Editing a nanobody against a PIN domain nuclease

The target is a PIN domain nuclease from a toxin-antitoxin system of the Bacteroidota/Chlorobiota group.

Target sequence: MPFLLDTHTFIWFINGDPNLPKGVIKEIQSLKNQCFISIASIWEIAIKSKLGKLSFSGGFDKLEEFLTENQIEILPITFNHIQTLNELDFQHRDPFDRILIAQGISEKITILTMDQNFKLYNVTVLW

Starting nanobody, numbered sequentially along the chain: EVQLVESGGGLVQAGGSLRLSCVASGITFSMYLMAWYRQPPGNERDWVATISRRTTMYADSVKGRFTVSRDNAKNTLYLQMNSLEPEDTATYYCWDTSNRIWGQGTLVTVSS

This is the structural model for those sequences.
Amino acid sequence: MPFLLDTHTFIWFINGDPNLPKGVIKEIQSLKNQCFISIASIWEIAIKSKLGKLSFSGGFDKLEEFLTENQIEILPITFNHIQTLNELDFQHRDPFDRILIAQGISEKITILTMDQNFKLYNVTVLW
Amino acid sequence: EVQLVESGGGLVQAGGSLRLSCVASGITFSMYLMAWYRQPPGNERDWVATISRRTTMYADSVKGRFTVSRDNAKNTLYLQMNSLEPEDTATYYCWDTSNRIWGQGTLVTVSS
Repeated sequence: MPFLLDTHTFIWFINGDPNLPKGVIKEIQSLKNQCFISIASIWEIAIKSKLGKLSFSGGFDKLEEFLTENQIEILPITFNHIQTLNELDFQHRDPFDRILIAQGISEKITILTMDQNFKLYNVTVLW
Repeated sequence: EVQLVESGGGLVQAGGSLRLSCVASGITFSMYLMAWYRQPPGNERDWVATISRRTTMYADSVKGRFTVSRDNAKNTLYLQMNSLEPEDTATYYCWDTSNRIWGQGTLVTVSS
């Protein structure tokens, strides 16, 4: 089953954060599933790292290796994703969340997210 | 039942080194994510480092000074701590992310 990690879920996976539910970890680590991280989430991480709002450093250089080891693929942004984004209701201000939602709708991918605001949109979420 | 037992803590002078160990019993360490956390006196637990098979990630405060590794044959996770500072004083915990299990902790005290 394909899954798209939101940015917080991915950071929690990197940290081994106790807030990440066992069921979510199991889905990410399962060989039966295809997991993605959006290029938009990578961009958001880069911004937070530069602003000093991220708890790990030098880890950005290690992200690609980490993704490969954990079989997490980068999902690029396509024109179709932007078309879907342009049609979204403006109920949510975060541009990174909005593009993730658009990608989830367009690709019909379930988003692994704790954020209840994702449920306001026509996208499947799991937590 | 899975248990994690940390050891190797103690009192060390600033600039010194310590090597912590975390031994797991009751499970096989395969396809899982392990981390070190620390709890300074009177504070919350802070992330220190993560290891995924071979890839390691570190908190800003410890990068370049601490190294995480593991020996799967011994079911043991290690934290090599060099150039210790008084700010590194904390109880150190290993954390098994997949099984959601904490160890009991080992106290590290770094004196000036």

All structures and binding effects here are computed estimates that experiments would have to confirm.

The first mutant, S52→L in the binder's CDR2 loop, is inferior by the score to the starting design, which remains the baseline. Serine rests against the target's F66 and hydrogen-bonds to its N70. Leucine is larger and its side chain cannot make that bond, a plausible cost, though the mutant yields no reliable model of the complex.

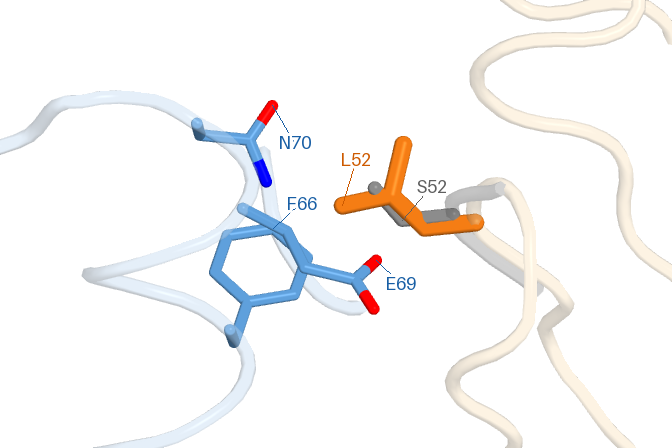
S52→L beside target F66, E69 and N70, with the old side chain in gray, the new one in orange and target residues in blue. Here and below, any dashes link polar atoms that lie close in one sampled model; the text follows the consensus of the predictions, so the two can differ.

T55→S + R100→S is also inferior by the score. The binder's T55 touches target F66 and hydrogen-bonds to E69, while its R100, in CDR3, bonds to the target backbone at P18 and L20 and lies against K22. Shortening both may give up useful contacts, but the mutant's placement is uncertain and neither edit can be singled out.

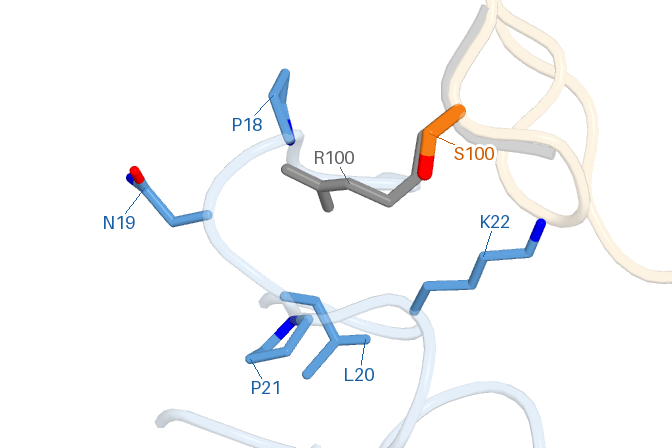
R100→S near target P18, L20 and K22, with the mutant laid onto the baseline's pose.

L33→Y, in CDR1, is superior by the score and becomes the baseline. Leucine contacts the target's F13 and F66. Tyrosine leaves F66 but stays against F13, hydrogen-bonds to its backbone, and reaches target G16 and I25. A broad ring with a polar tip seems to suit this patch, where hydrophobic side chains lie beside accessible backbone.

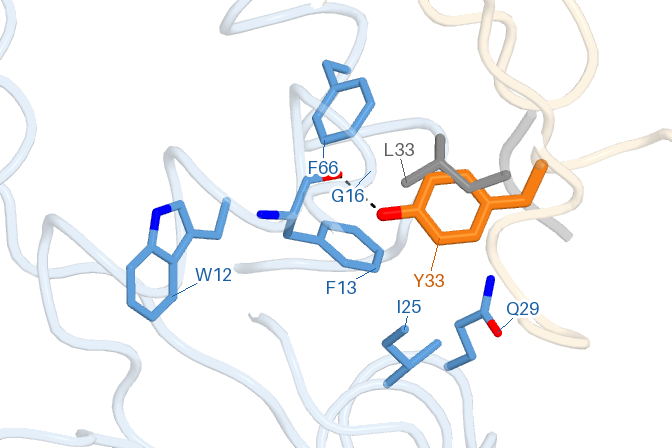
L33→Y among target F13, G16, I25 and F66.

Against that baseline, R100→Q is inferior by the score. Glutamine keeps the bond to the target's L20 backbone and the contact with K22, but lacks arginine's bond to the P18 backbone. Elsewhere, binder D60 loses its bond to target G58. Either loss could contribute.

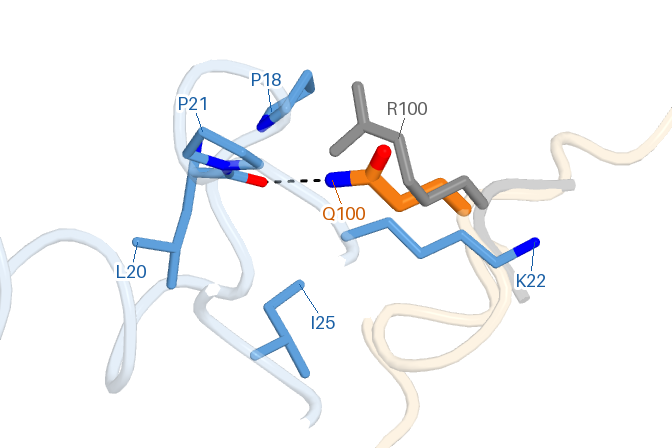
R100→Q beside target P18, L20 and K22.

The CDR2 edit R54→S proves superior by the score and is carried forward. In the baseline, arginine bonds to target E69 through its backbone, whereas serine uses its hydroxyl. The surrounding contacts shift too: binder T55 trades its hydrogen bonds to E69 for packing, and binder M57 gains contact with target F66. A small polar residue may let the loop settle better against this helix.

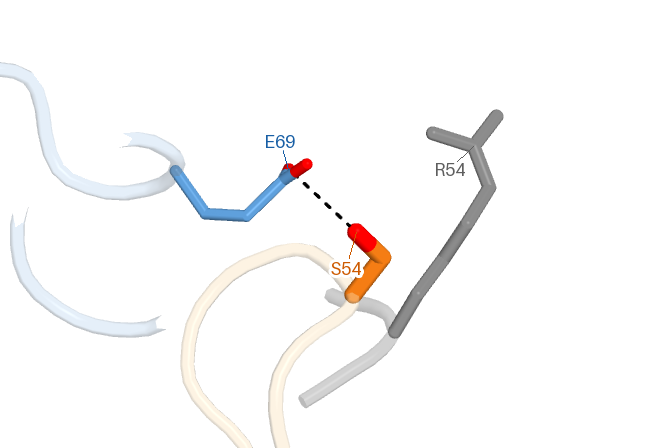
R54→S next to target E69.

With M57→F, also in CDR2, the design is far inferior by the score. Methionine lies among the target's I14, F56, G59 and F66. Phenylalanine keeps I14 and F66 but exchanges F56 and G59 for K62 and L63. Both side chains are hydrophobic, so shape is the likely issue: a flexible chain can follow a surface that a rigid ring cannot.

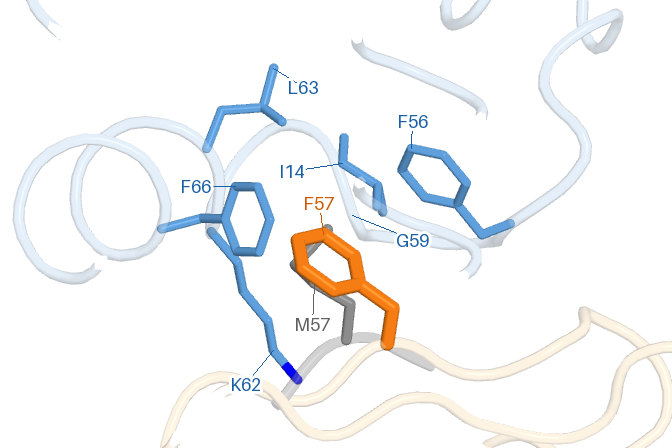
M57→F among target I14, F56, G59, K62, L63 and F66.

T50→N + S98→T comes out far inferior by the score. The binder's T50, in CDR2, touches target I14 and bonds to the backbone of I14 and N15, while its S98, in CDR3, bonds to target Q29. Both replacements are polar, but hydrogen bonds depend on geometry, which either edit could upset. No dependable pose emerges to check that idea.

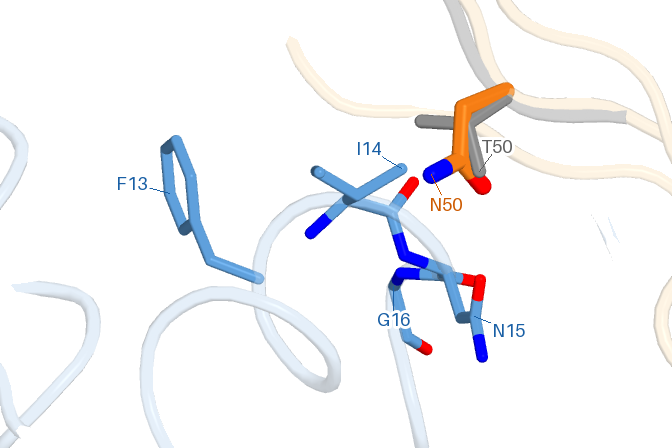
T50→N near target I14 and N15, with the mutant superimposed on the baseline's pose.

By the score, S52→N + Y58→R is far inferior. Asparagine still touches target F66 but loses serine's bond to N70, and binder position 58 only grazes the target with either residue. Taken with the leucine mutant, this suggests that position 52 prefers a small hydroxyl side chain, although the arginine may share the blame.

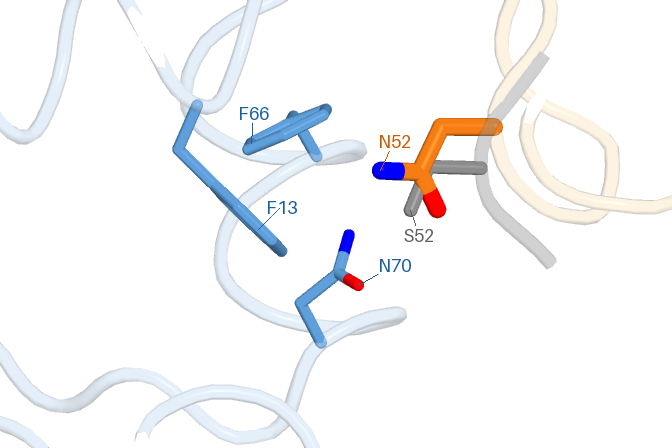
S52→N beside target F13, F66 and N70.

R53→L, in the same loop, is likewise far inferior by the score. Arginine hydrogen-bonds to the backbone of target E69, which a leucine side chain cannot do, and its positive charge may suit that acidic neighborhood. This reading rests on the old contacts, since the mutant cannot be placed with confidence.

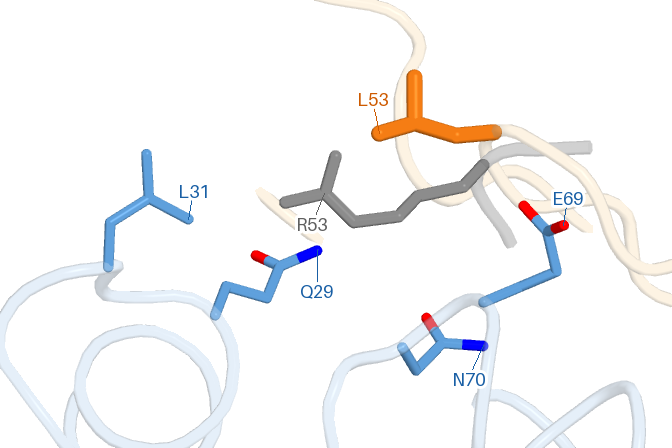
R53→L near target Q29, E69 and N70, overlaid on the baseline's pose.

T56→I + T97→V is superior by the score, and both edits join the baseline. Binder position 56, in CDR2, only brushes target K62 before and after, and position 97, in CDR3, stays against target G16. Each edit replaces a hydroxyl-bearing side chain with a nonpolar one, but the contacts do not explain the gain or show which edit supplies it.

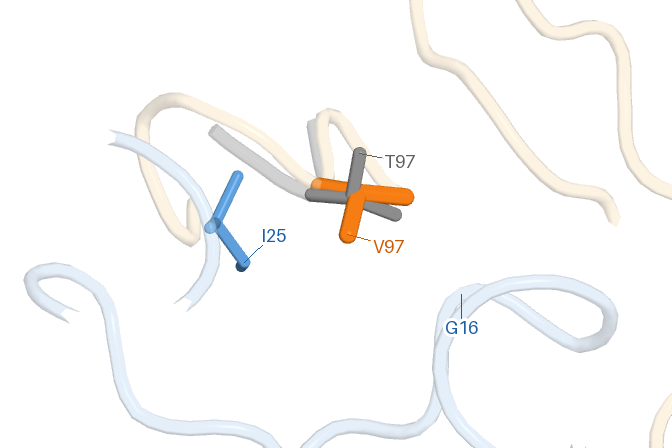
T97→V beside target G16 and I25.

Y33→Q gives a mutant that is inferior by the score. Glutamine preserves the bond to the target's F13 backbone but loses the ring's packing against F13, G16 and I25. The binder's W47 and T50 also lose contacts with target I14. The hydrogen bond alone is apparently not enough to match tyrosine.

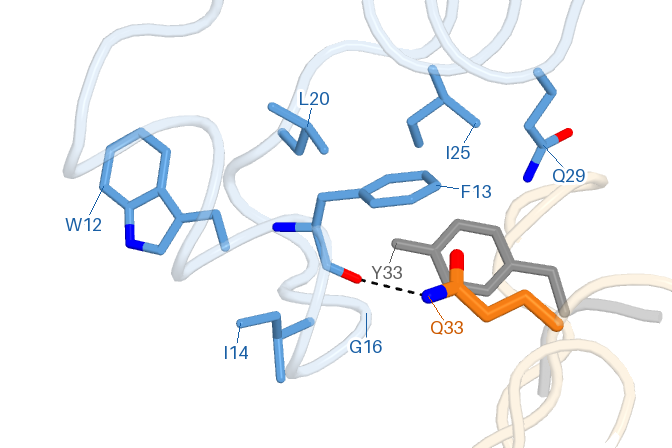
Y33→Q among target F13, I14, G16 and I25.

The pair A59→Q + R100→Q is superior by the score and becomes the baseline. In CDR2, A59 has no lasting target contact, while Q59 lightly touches target S55. Next door, binder D60 gains a backbone-to-backbone bond with S55 and contact with target F56. Q100 again keeps target L20 and K22 while losing the bond to P18. Because R100→Q alone is inferior on an earlier baseline, Q59 is the likelier source of the gain, but it is never tested separately.

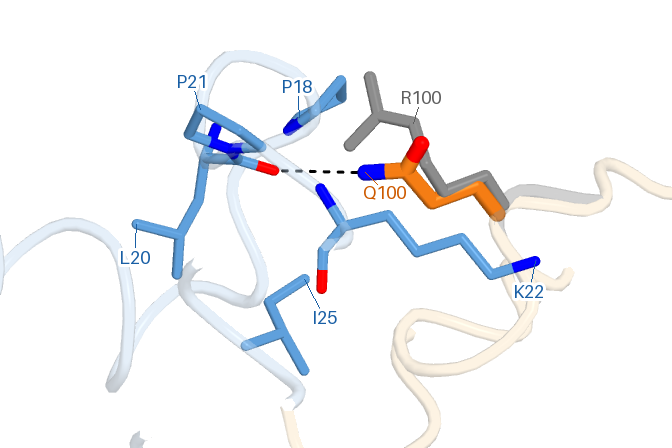
R100→Q with target P18, L20, K22 and I25.

N99→Y, in CDR3, is far inferior by the score. Asparagine makes only glancing contact with target K22, and the mutant has no trustworthy pose, so the contacts leave the result unexplained. A bulky ring might disturb the loop's shape.

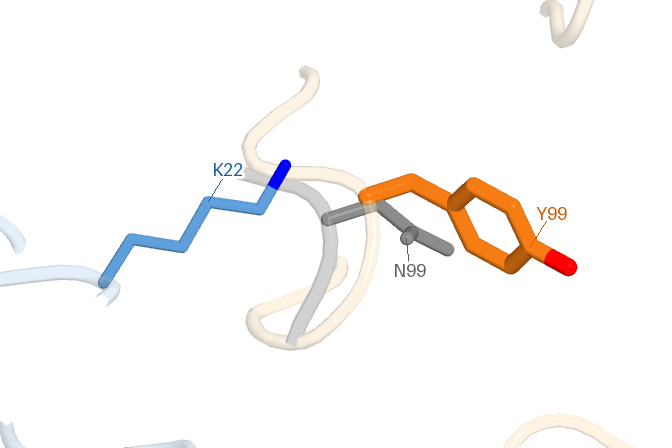
N99→Y near target K22, with the mutant laid onto the baseline's pose.

T50→D + Y58→V is far inferior by the score as well. Aspartate would put a negative charge where threonine bonds to the target backbone at I14 and N15, and a carboxylate cannot donate a hydrogen bond as a hydroxyl can. Binder Y58 only skims target S55 and F56, making position 50 the stronger suspect, but the edits are paired and the mutant's placement is unresolved.

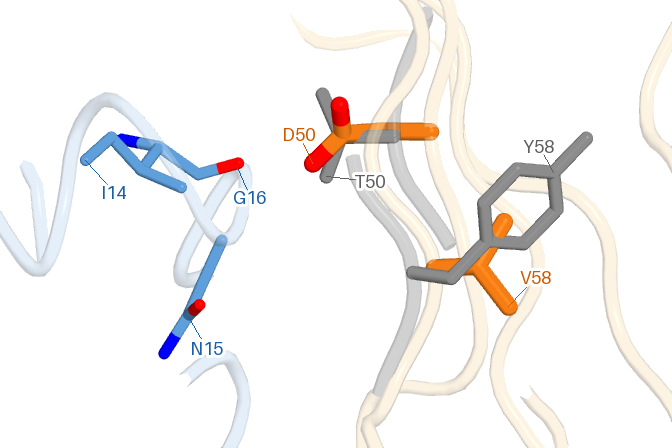
T50→D + Y58→V overlaid on the baseline's pose, with target I14, N15 and G16.

Y32→I + T55→S is about level by the score, so the baseline stays. In CDR1, isoleucine just reaches target Q29, where tyrosine has no steady contact. Serine at binder position 55 keeps target F66 and trades E65 for E69. Binder S54 loses its bond to E69 while binder R53 gains one to the Q29 backbone, so gains and losses may cancel.

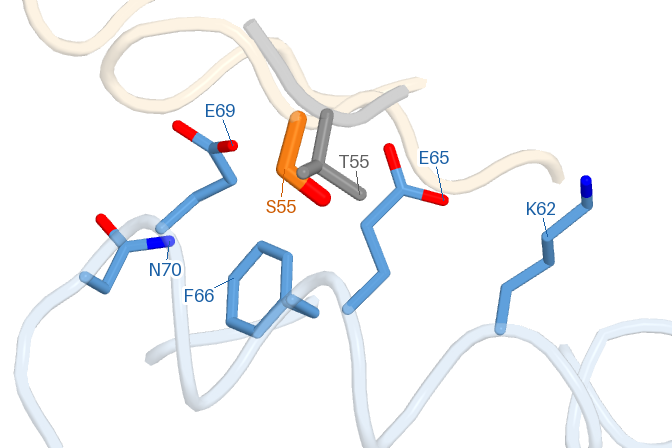
T55→S beside target E65, F66 and E69.

R53→Q + Y58→T is inferior by the score. Glutamine touches target E69 but loses arginine's bond to that residue's backbone and its contact with N70. Binder position 58 remains peripheral, though nearby D60 loses its hold on target S55 and F56. New bonds from binder S54 and T55 to E69 apparently do not compensate, and either edit could be responsible.

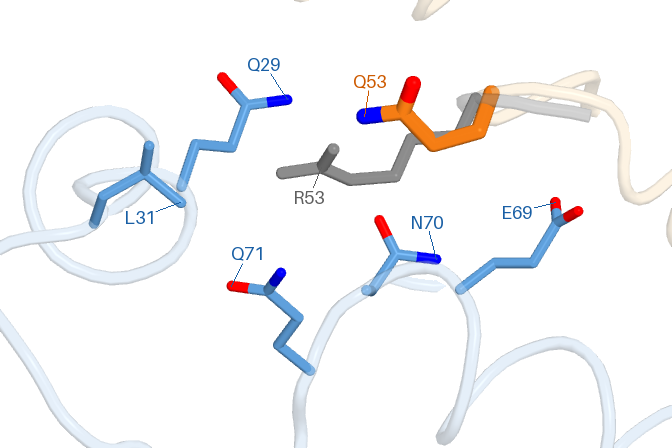
R53→Q near target Q29, E69 and N70.

The best design overall carries L33→Y + R54→S + T56→I + A59→Q + T97→V + R100→Q. It is far superior to the start by the score, and its interface is predicted with confidence.

Final sequence: EVQLVESGGGLVQAGGSLRLSCVASGITFSMYYMAWYRQPPGNERDWVATISRSTIMYQDSVKGRFTVSRDNAKNTLYLQMNSLEPEDTATYYCWDVSNQIWGQGTLVTVSS

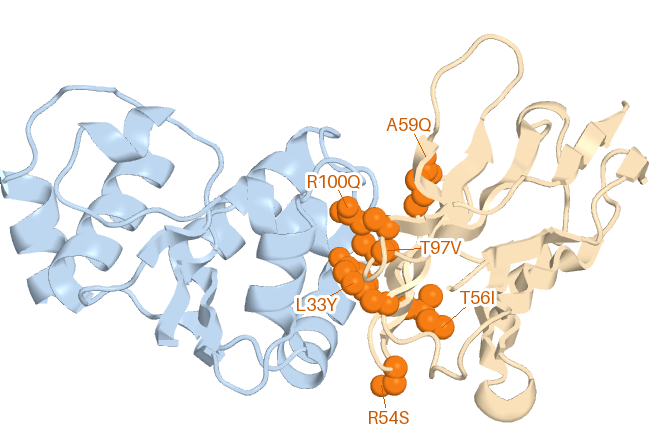
The whole final complex, with the target in pale blue, the binder in pale orange and side chains that differ from the start as orange spheres.

The predictions favor a binder that hydrogen-bonds to the target's backbone from F13 to L20 while covering nearby side chains. Binder Y33 does both, and its ring and hydroxyl are preferred to leucine or glutamine. The binder's Y37, W47, T50, W95 and Q100 also bond to this stretch, V97 and W102 add nonpolar contact, and S98 reaches target Q29.

Along the target helix bearing F66, E69 and N70, the predictions favor small hydroxyl side chains at binder positions 52, 54 and 55, arginine at 53, and flexible, hydrophobic methionine at 57. Binder D60 holds the target loop from S55 to G58. The binder's I56 with V97, and Q59 with Q100, are supported only as pairs.

The edits to avoid are leucine at 52 or 53, phenylalanine at 57 and tyrosine at 99. Replacing T50 or Y58 also accompanies poorer predicted binding each time, though always alongside another edit, so both are best kept.